The target is a DUF3223 domain-containing protein from Roseobacter sp.

Target sequence: MARKIPVTVGGIEYESKKDAIEHFKKMLNRYDIGDRVSAGDQAELHELVKRHPEAEARIGTGVESFSVRDGDFGTQCFSITRLDGTTQNFSFRACI

Starting binder sequence: SLTAVQLARVLVRAAEHGYDLDQALTKLEEFRERNPDLVSEEMVARFREVVESDDDDVLKIFHELAIQFIREVVIANGLANQ

Folding the sequences together gives this model.
């Protein structure tokens, strides 16, 4: 049996990496492409994106909001709208 | 529905540019359903195992599998021009 290593995101502890992945996967799947993420989910995503290995590059000028955007050919991913109006997709898995 | 080349792009970009790996896996599974002679269940299972793993190198490993898909499915079957 593989040992579970807890993951903490913004003060919320997940028993394992798998549990954190399932949480954010479920969150993503509640939205359609083009949707702005709810205020509660935005707070979680803001804490999540700070964990990205390239967090500075992804955040850029600062986070204004989060949304779900088209990836390629009907795939979807979380996206940052920056304070300067530019957008940036990011992988929630890369943050865990 | 995706062509082999379009799927290759989805797989590579999922690892490189931050698309959700579960969605990339779903596209691969759908492609295999339509093209069972081009993609083995064994190949799909390798992608699935990576997506479901707790490995710290999951994105790197997924990318390596995407390159294998290009070599074994796209190039080996003469599909690069489609």
């Amino acid at each position: 049996m593989a040992r579970k290593i807890p993951v903490t995101v913004g003060g919320i502890e997940y028993e394992s990496k798998k549990d954190a992945i399932e949480h954010f996967k479920k969150m993503l799947n509640r939205y359609d492409i083009g949707d702005r993420v709810s205020a509660g989910d935005q707070a979680e995503l803001h804490e999540l994106v700070k964990r990205h290995p390239e967090a500075e590059a992804r955040i850029g000028t600062g986070v204004e909001s989060f949304s779900v955007r088209d990836g390629d050919f009907g795939t979807q991913c979380f996206s940052i709208t920056r304070l300067d109006g530019t957008t940036q997709n990011f992988s929630f898995r890369a943050c865990i | 529905s995706l062509t082999a080349v379009q799927l290759a792009r989805v797989l590579v970009r999922a690892a490189e540019h931050g698309y959700d790996l579960d969605q990339a896996l779903t596209k691969l599974e759908e492609f295999r359903e339509r093209n069972p002679d081009l993609v083995s269940e064994e190949m799909v299972a390798r992608f699935r195992e990576v997506v479901e793993s707790d490995d710290d190198d999951v994105l790197k490993i997924f990318h390596e599998l995407a390159i294998q898909f290009i070599r074994e499915v796209v190039i080996a079957n003469g599909l690069a021009n489609q």

Every structure and every change in binding described here is a computed prediction, not a measurement.

My colleague wonders whether the binder replacements H17Q, in helix 1, and D54Y, in a loop, weaken or strengthen binding. The starting design has no reliable placement on the target, so neither old residue has known contacts. What is your opinion?

Predicted binding is weaker, and the starting design remains the running best. The variant cannot be placed reliably either, so no contacts explain the difference.

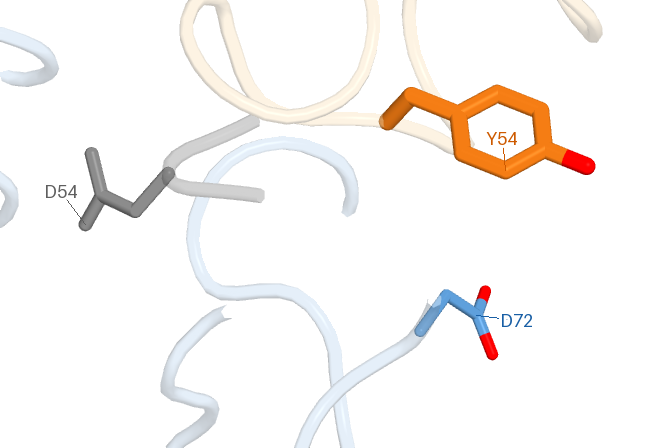
D54Y near target D72, with the old binder overlaid on the new pose; close-ups show old side chains in gray, new ones in orange and target residues in blue. Throughout, dashed lines are the polar contacts of just the one model drawn; the discussion ignores those that don't recur across predictions.

Suppose I pair H17Q with the loop replacement D20E, again in a binder with no assignable contacts. What happens to binding?

Predicted binding increases greatly, and both replacements enter the running best. The binder now has a definite placement: its E20 rests against target K25 and L28 and forms a backbone-to-backbone hydrogen bond with target Q76, while its Q17 grazes target C77 and Q88 through S91. Glutamate's extra methylene may help it reach the target's helix, though this step does not separate the two replacements.

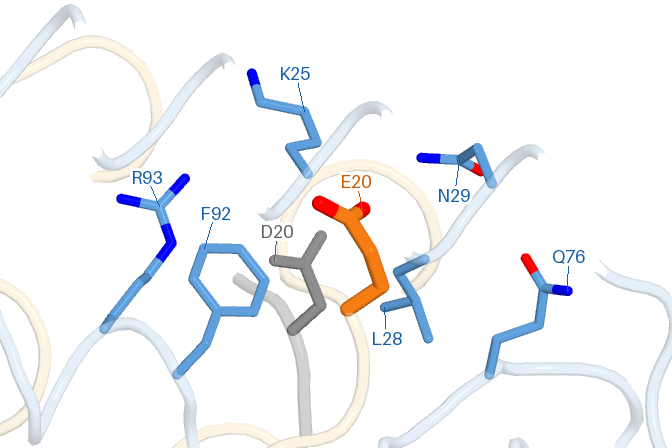
D20E among target K25, L28, N29, Q76, F92 and R93.

Binder V10, in helix 1, lies against target F73, while the binder's loop residues E20 and D54 meet target K25, L28 and Q76, and target K18, respectively. I'm curious: do V10L, E20I and D54L leave the target bound more firmly?

No, far less firmly in the prediction, so the running best stands. No dependable binding arrangement emerges. Trading two acids for hydrophobic side chains beside target lysines may be costly, but the larger residue at binder position 10 could also contribute.

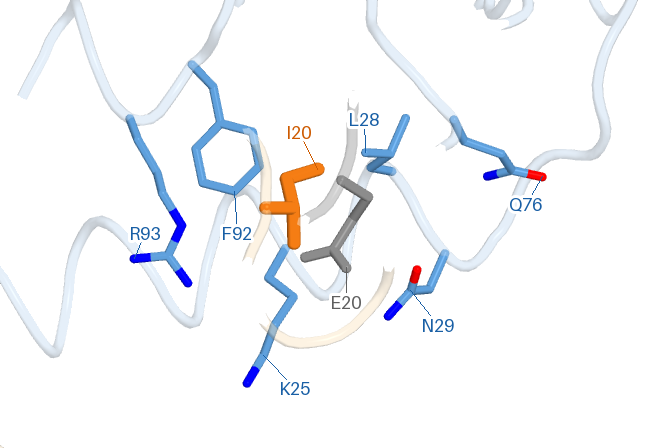
E20I with target K25, L28, N29, Q76, F92 and R93.

Which direction does affinity move with Q6N, Y19F and Q23R? Binder Q6 touches target F73. Binder Y19, in a loop, hydrogen-bonds to target G71 and D72 and lies against T75 and C77. Binder Q23, in helix 2, hydrogen-bonds to target N29 and Q76.

Computed affinity moves sharply downward, and the variant is dropped. Its placement is uncertain. Phenylalanine lacks tyrosine's hydroxyl and arginine cannot reproduce glutamine's amide, so lost hydrogen bonds are a plausible cause.

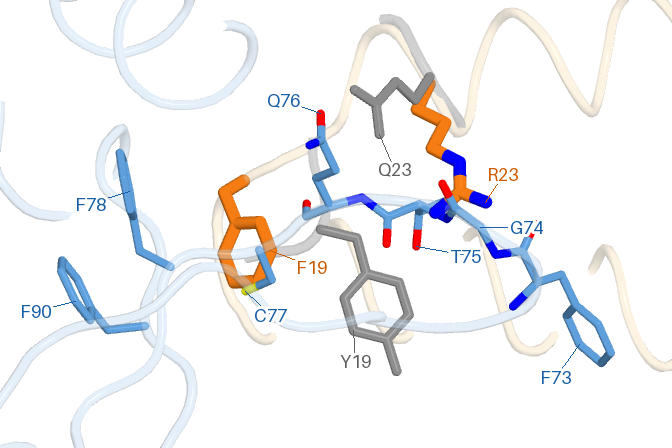
Y19F and Q23R overlaid on the earlier pose, with target F73 through F78 and F90.

Binder R13, in helix 1, forms a salt bridge with target D72, binder Q17 skims the patch around target N89, and binder D54 leans on target K18. A colleague asks whether R13A, Q17I and D54E make binding poorer or stronger. What would you say?

It is predicted to be much poorer, and the running best is unchanged. The binder no longer settles convincingly on the target. Alanine cannot keep the salt bridge, which may account for part of the loss.

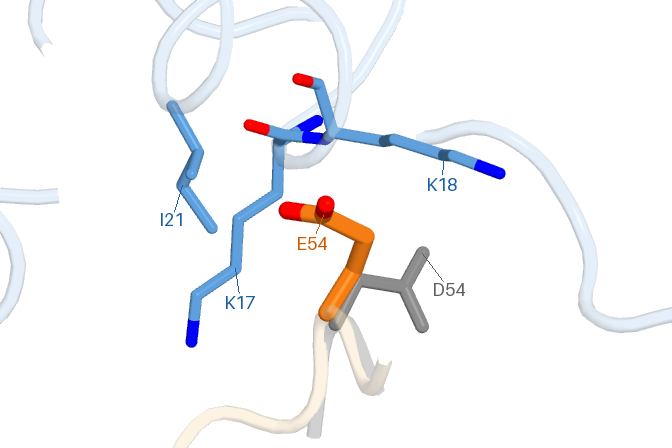
D54E overlaid on the earlier pose, beside target K17, K18 and I21.

Say I introduce Q17K, E20D and L59D. Binder Q17 has only glancing contacts, binder E20 meets target K25, L28 and Q76, and binder L59, in helix 4, sits against target R93 and A94. How does binding respond?

Modelled binding decreases greatly, and none of the three is kept. There is no trustworthy complex to inspect. A shorter reach at binder position 20, or a new charge at 17 or 59, could each be responsible.

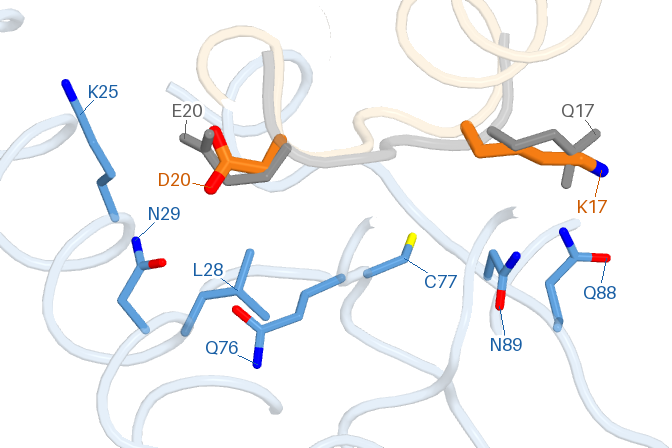
E20D and Q17K overlaid on the earlier pose, with target K25, L28, Q76, C77, Q88 and N89.

I would appreciate your insight on E20S, D22S and D54N. Binder E20 lies along target K25 and L28, binder D22, in helix 2, pairs its charge with that same lysine, and binder D54 touches target K18. Is the target held more firmly?

No, the expected hold is far weaker, and the running best stays. The variant has no clear placement. Three negative charges disappear opposite a lysine-rich target helix, which suggests a loss of electrostatic attraction.

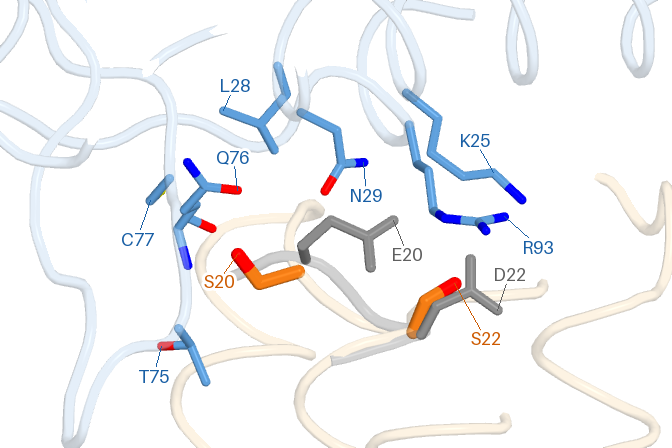
E20S and D22S overlaid on the earlier pose, with target K25, L28, N29, Q76 and R93.

Which way does affinity go with Q17K alone, where the binder's glutamine only brushes target C77, Q88, N89, F90 and S91?

Steeply downward, by prediction, so glutamine stays. This single replacement leaves the binder without a reliable placement, and it could have sufficed to cause the loss seen alongside E20D and L59D. The light contacts do not explain so large an effect, though added positive charge may be unwelcome near a target surface carrying several basic residues.

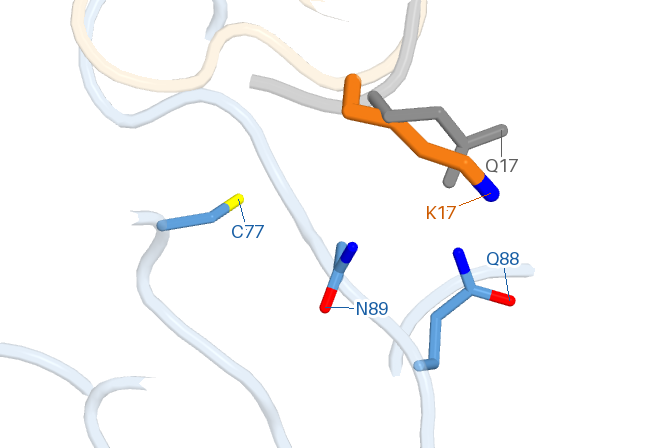
Q17K overlaid on the earlier pose, near target C77, Q88 and N89.

Binder L21, in helix 2, presses against target R93, which binder S53, in helix 3, just reaches. My colleague and I are debating whether L21V with S53G binds better or worse than the running best. What is your view?

It is computed to bind far worse and is set aside. How it would sit is unclear. Valine may be too short to cover the arginine's aliphatic stem, and both valine and glycine tend to favor helices less than the residues they replace.

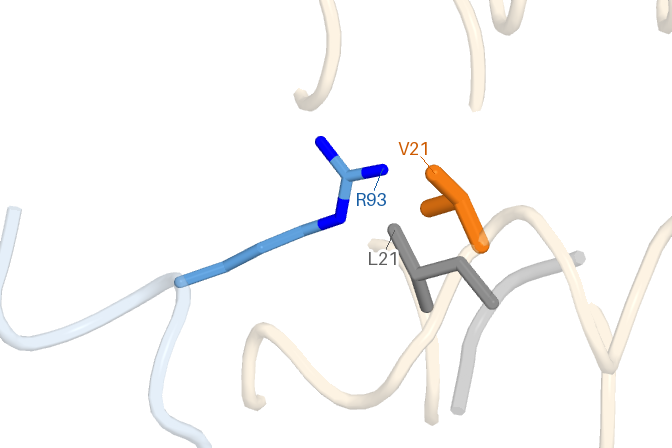
L21V beside target R93.

What happens to binding if I make V51I in helix 3, where the binder's valine hydrogen-bonds through its backbone to target R93?

Predicted binding increases, and V51I joins the running best. Binder I51 makes only faint contact with target R93, and the backbone hydrogen bond is no longer seen, so the contacts do not explain the gain. The extra carbon might improve packing within the binder.

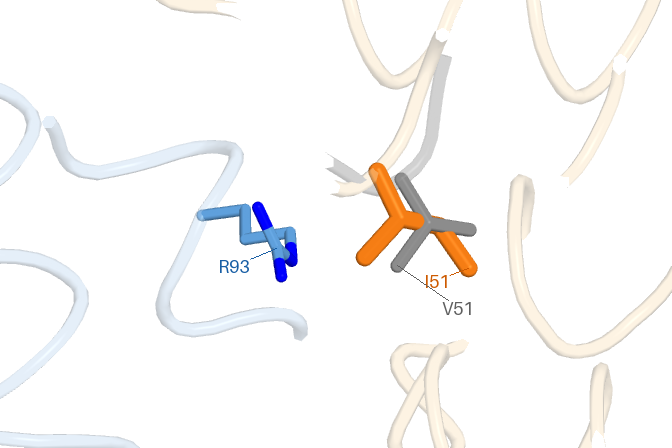
V51I beside target R93.

Binder L7, in helix 1, and I67, in helix 4, have no lasting contact with the target, while binder D54 rests on target K18. I wonder, do L7I, D54Y and I67E give a firmer hold?

Yes, the modelled hold is firmer, and all three are carried forward. Binder Y54 lies against target K18 and I21 and hydrogen-bonds to target E22, and binder E20 gains a salt bridge with target R93. Tyrosine's broad ring and polar tip probably help, although its share is not isolated. D54Y was also part of the losing first step, so its value may depend on the rest of the interface being in place.

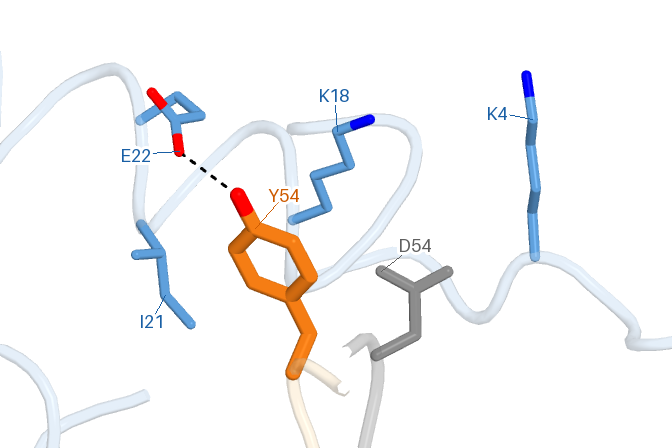
D54Y among target K4, K18, I21 and E22.

Binder L2 touches target F73, binder R9 lies against target D72 and forms a salt bridge with it, and binder Y54 engages target K18, I21 and E22. Where does affinity move with L2Y, R9K and Y54D?

Far downward in the prediction, so the running best holds. Binder Y2 still meets target F73, and binder Q23 picks up contact with target T75, but binder K9 and D54 scarcely reach target D72 and K18, respectively. Losing both the salt bridge and the contacts of Y54 is the likely cost.

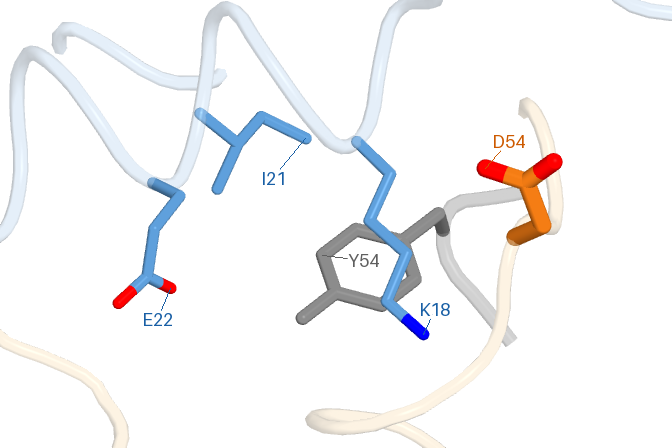
Y54D with target K18, I21 and E22.

A colleague asks how Y54F compares with the running best, whose tyrosine covers target K18 and I21 and hydrogen-bonds to target E22. Would you expect stronger or poorer binding?

The prediction is much poorer binding, and tyrosine is retained. Binder F54 still covers target K18 and I21 but makes no hydrogen bond. Because only the hydroxyl is removed, this step suggests that its bond to target E22 matters and that the ring alone is not enough.

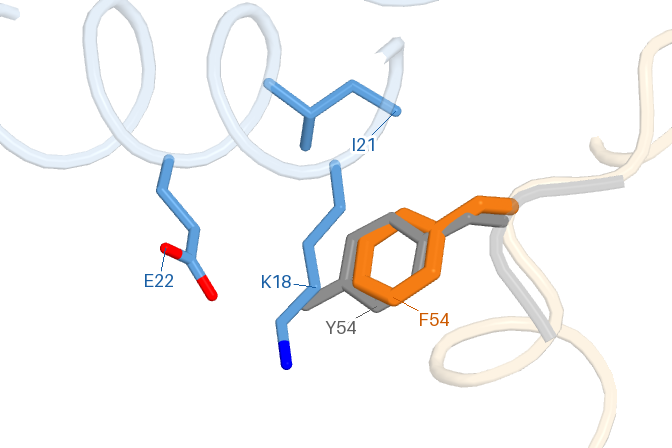
Y54F with target K18, I21 and E22.

Suppose I make E20Q and K27G. Binder E20 contacts target K25, L28 and Q76 and pairs with target R93, while binder K27, in helix 2, touches target T75 and hydrogen-bonds to the backbone of target F73. What becomes of binding?

Computed binding falls greatly, and both replacements are discarded. No convincing complex forms in the model. Glutamine cannot make a salt bridge, and glycine removes the lysine side chain and may loosen the helix, so either could be at fault.

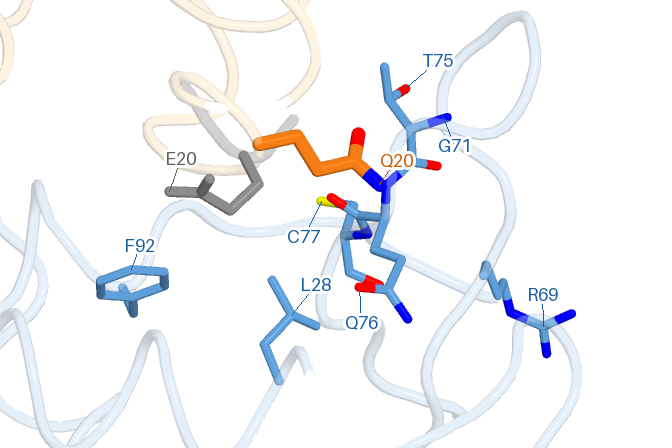
E20Q overlaid on the earlier pose, with target L28, R69, G71, T75, Q76, C77 and F92.

I'm curious about L21V with Q23W, given that binder L21 leans on target R93 and binder Q23 hydrogen-bonds to target N29 and Q76. Is the target bound more firmly?

No, it is predicted to be bound far less firmly, and the running best is kept. The binder's position becomes uncertain. Bulky tryptophan probably cannot reproduce the amide's hydrogen bonds, but L21V also appears in an earlier losing pair, so the blame cannot be divided.

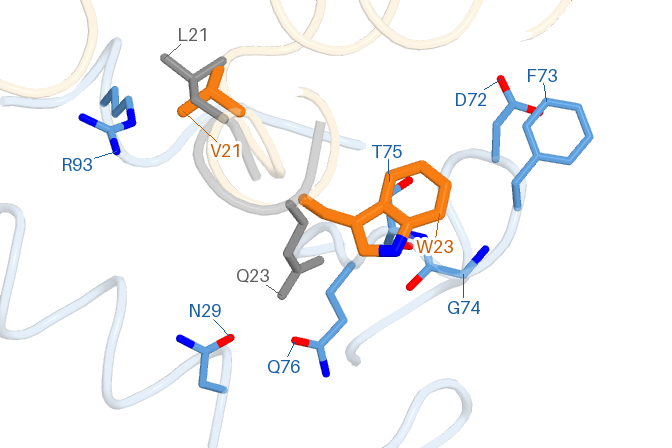
Q23W and L21V overlaid on the earlier pose, with target N29, D72 through Q76 and R93.

In which direction does Y54M take affinity, replacing the binder ring that meets target K18, I21 and E22?

Expected affinity goes a long way down, so Y54 stays. The variant cannot be positioned with any certainty. Flexible methionine offers neither a flat ring nor a hydroxyl, which fits the inference from Y54F that hydrophobic contact alone does not satisfy this site.

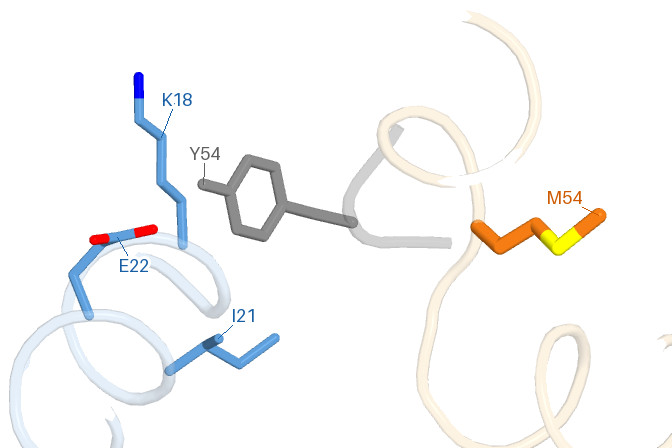
Y54M overlaid on the earlier pose, beside target K18, I21 and E22.

Binder L2 and Q6 both rest on target F73, and binder Y19 lies across target G71, D72, T75 and C77, hydrogen-bonding to the first two. My colleague would value your opinion: do L2W, Q6N and Y19N strengthen or weaken binding?

They greatly weaken predicted binding and are not adopted. No dependable placement remains. Asparagine is probably too short to span the tyrosine's contacts, and the two replacements beside target F73 may also spoil the fit.

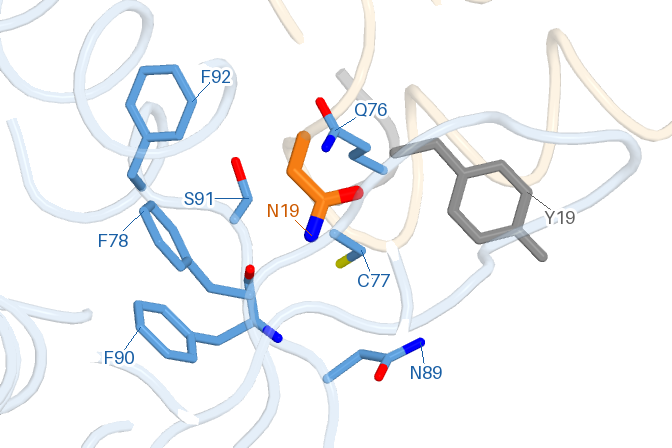
Y19N overlaid on the earlier pose, with target Q76 through F78 and N89 through F92.

If I introduce A24P in helix 2, where the binder's alanine only grazes target T75, what happens to binding?

Modelled binding decreases steeply, and alanine stays. The variant finds no well-defined position. Proline lacks the backbone hydrogen used in helical hydrogen bonds, so it may distort the stretch that presents binder L21, D22, Q23 and K27 to the target.

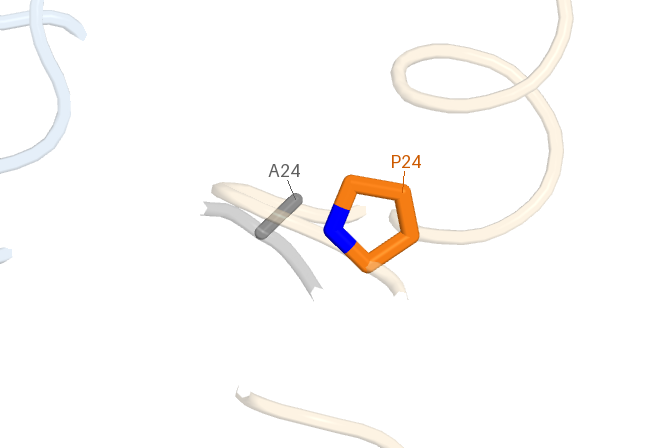
A24P in the binder, with no target residue close enough to be drawn.

Which design comes out best overall?

It is the one carrying L7I, H17Q, D20E, V51I, D54Y and I67E. It is predicted to bind far better than the start, and its interface is modelled with confidence.

Final binder sequence: SLTAVQIARVLVRAAEQGYELDQALTKLEEFRERNPDLVSEEMVARFREVIESYDDDVLKIFHELAEQFIREVVIANGLANQ

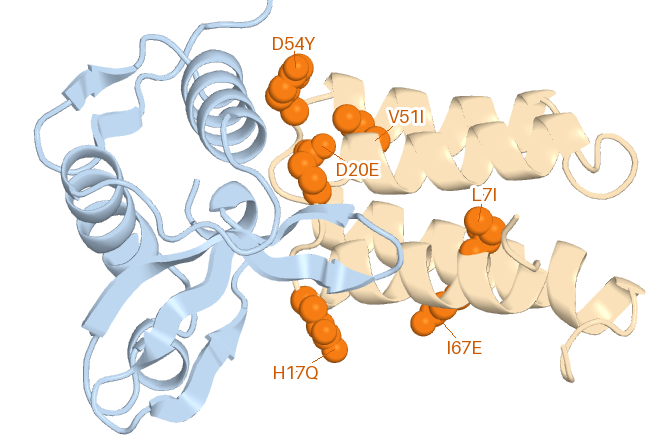
The whole final complex, with the target in pale blue, the binder in pale orange and the side chains that differ from the start as orange spheres.

What, then, does this target want from a binder?

The predictions favor an interface centered on binder positions 19 to 23: a tyrosine at 19 bonding to target G71 and D72, glutamate at 20 and aspartate at 22 facing target K25 and R93, leucine at 21 against target R93, and glutamine at 23 bonding to target N29 and Q76. Around this center, binder L2, Q6, V10 and K27 meet target F73, binder R9 and R13 pair with target D72, binder D55 and D56 engage target K17, and binder L59 covers target R93 and A94. Most of these preferences rest on modelled contacts and combined replacements.

Single replacements give clearer evidence, favoring tyrosine with its hydroxyl at binder position 54, isoleucine over valine at 51, and glutamine over lysine at 17. The predictions argue against proline at 24 and, less directly, against removing the acids at 20 and 22 or the hydrogen-bonding groups at 19 and 23.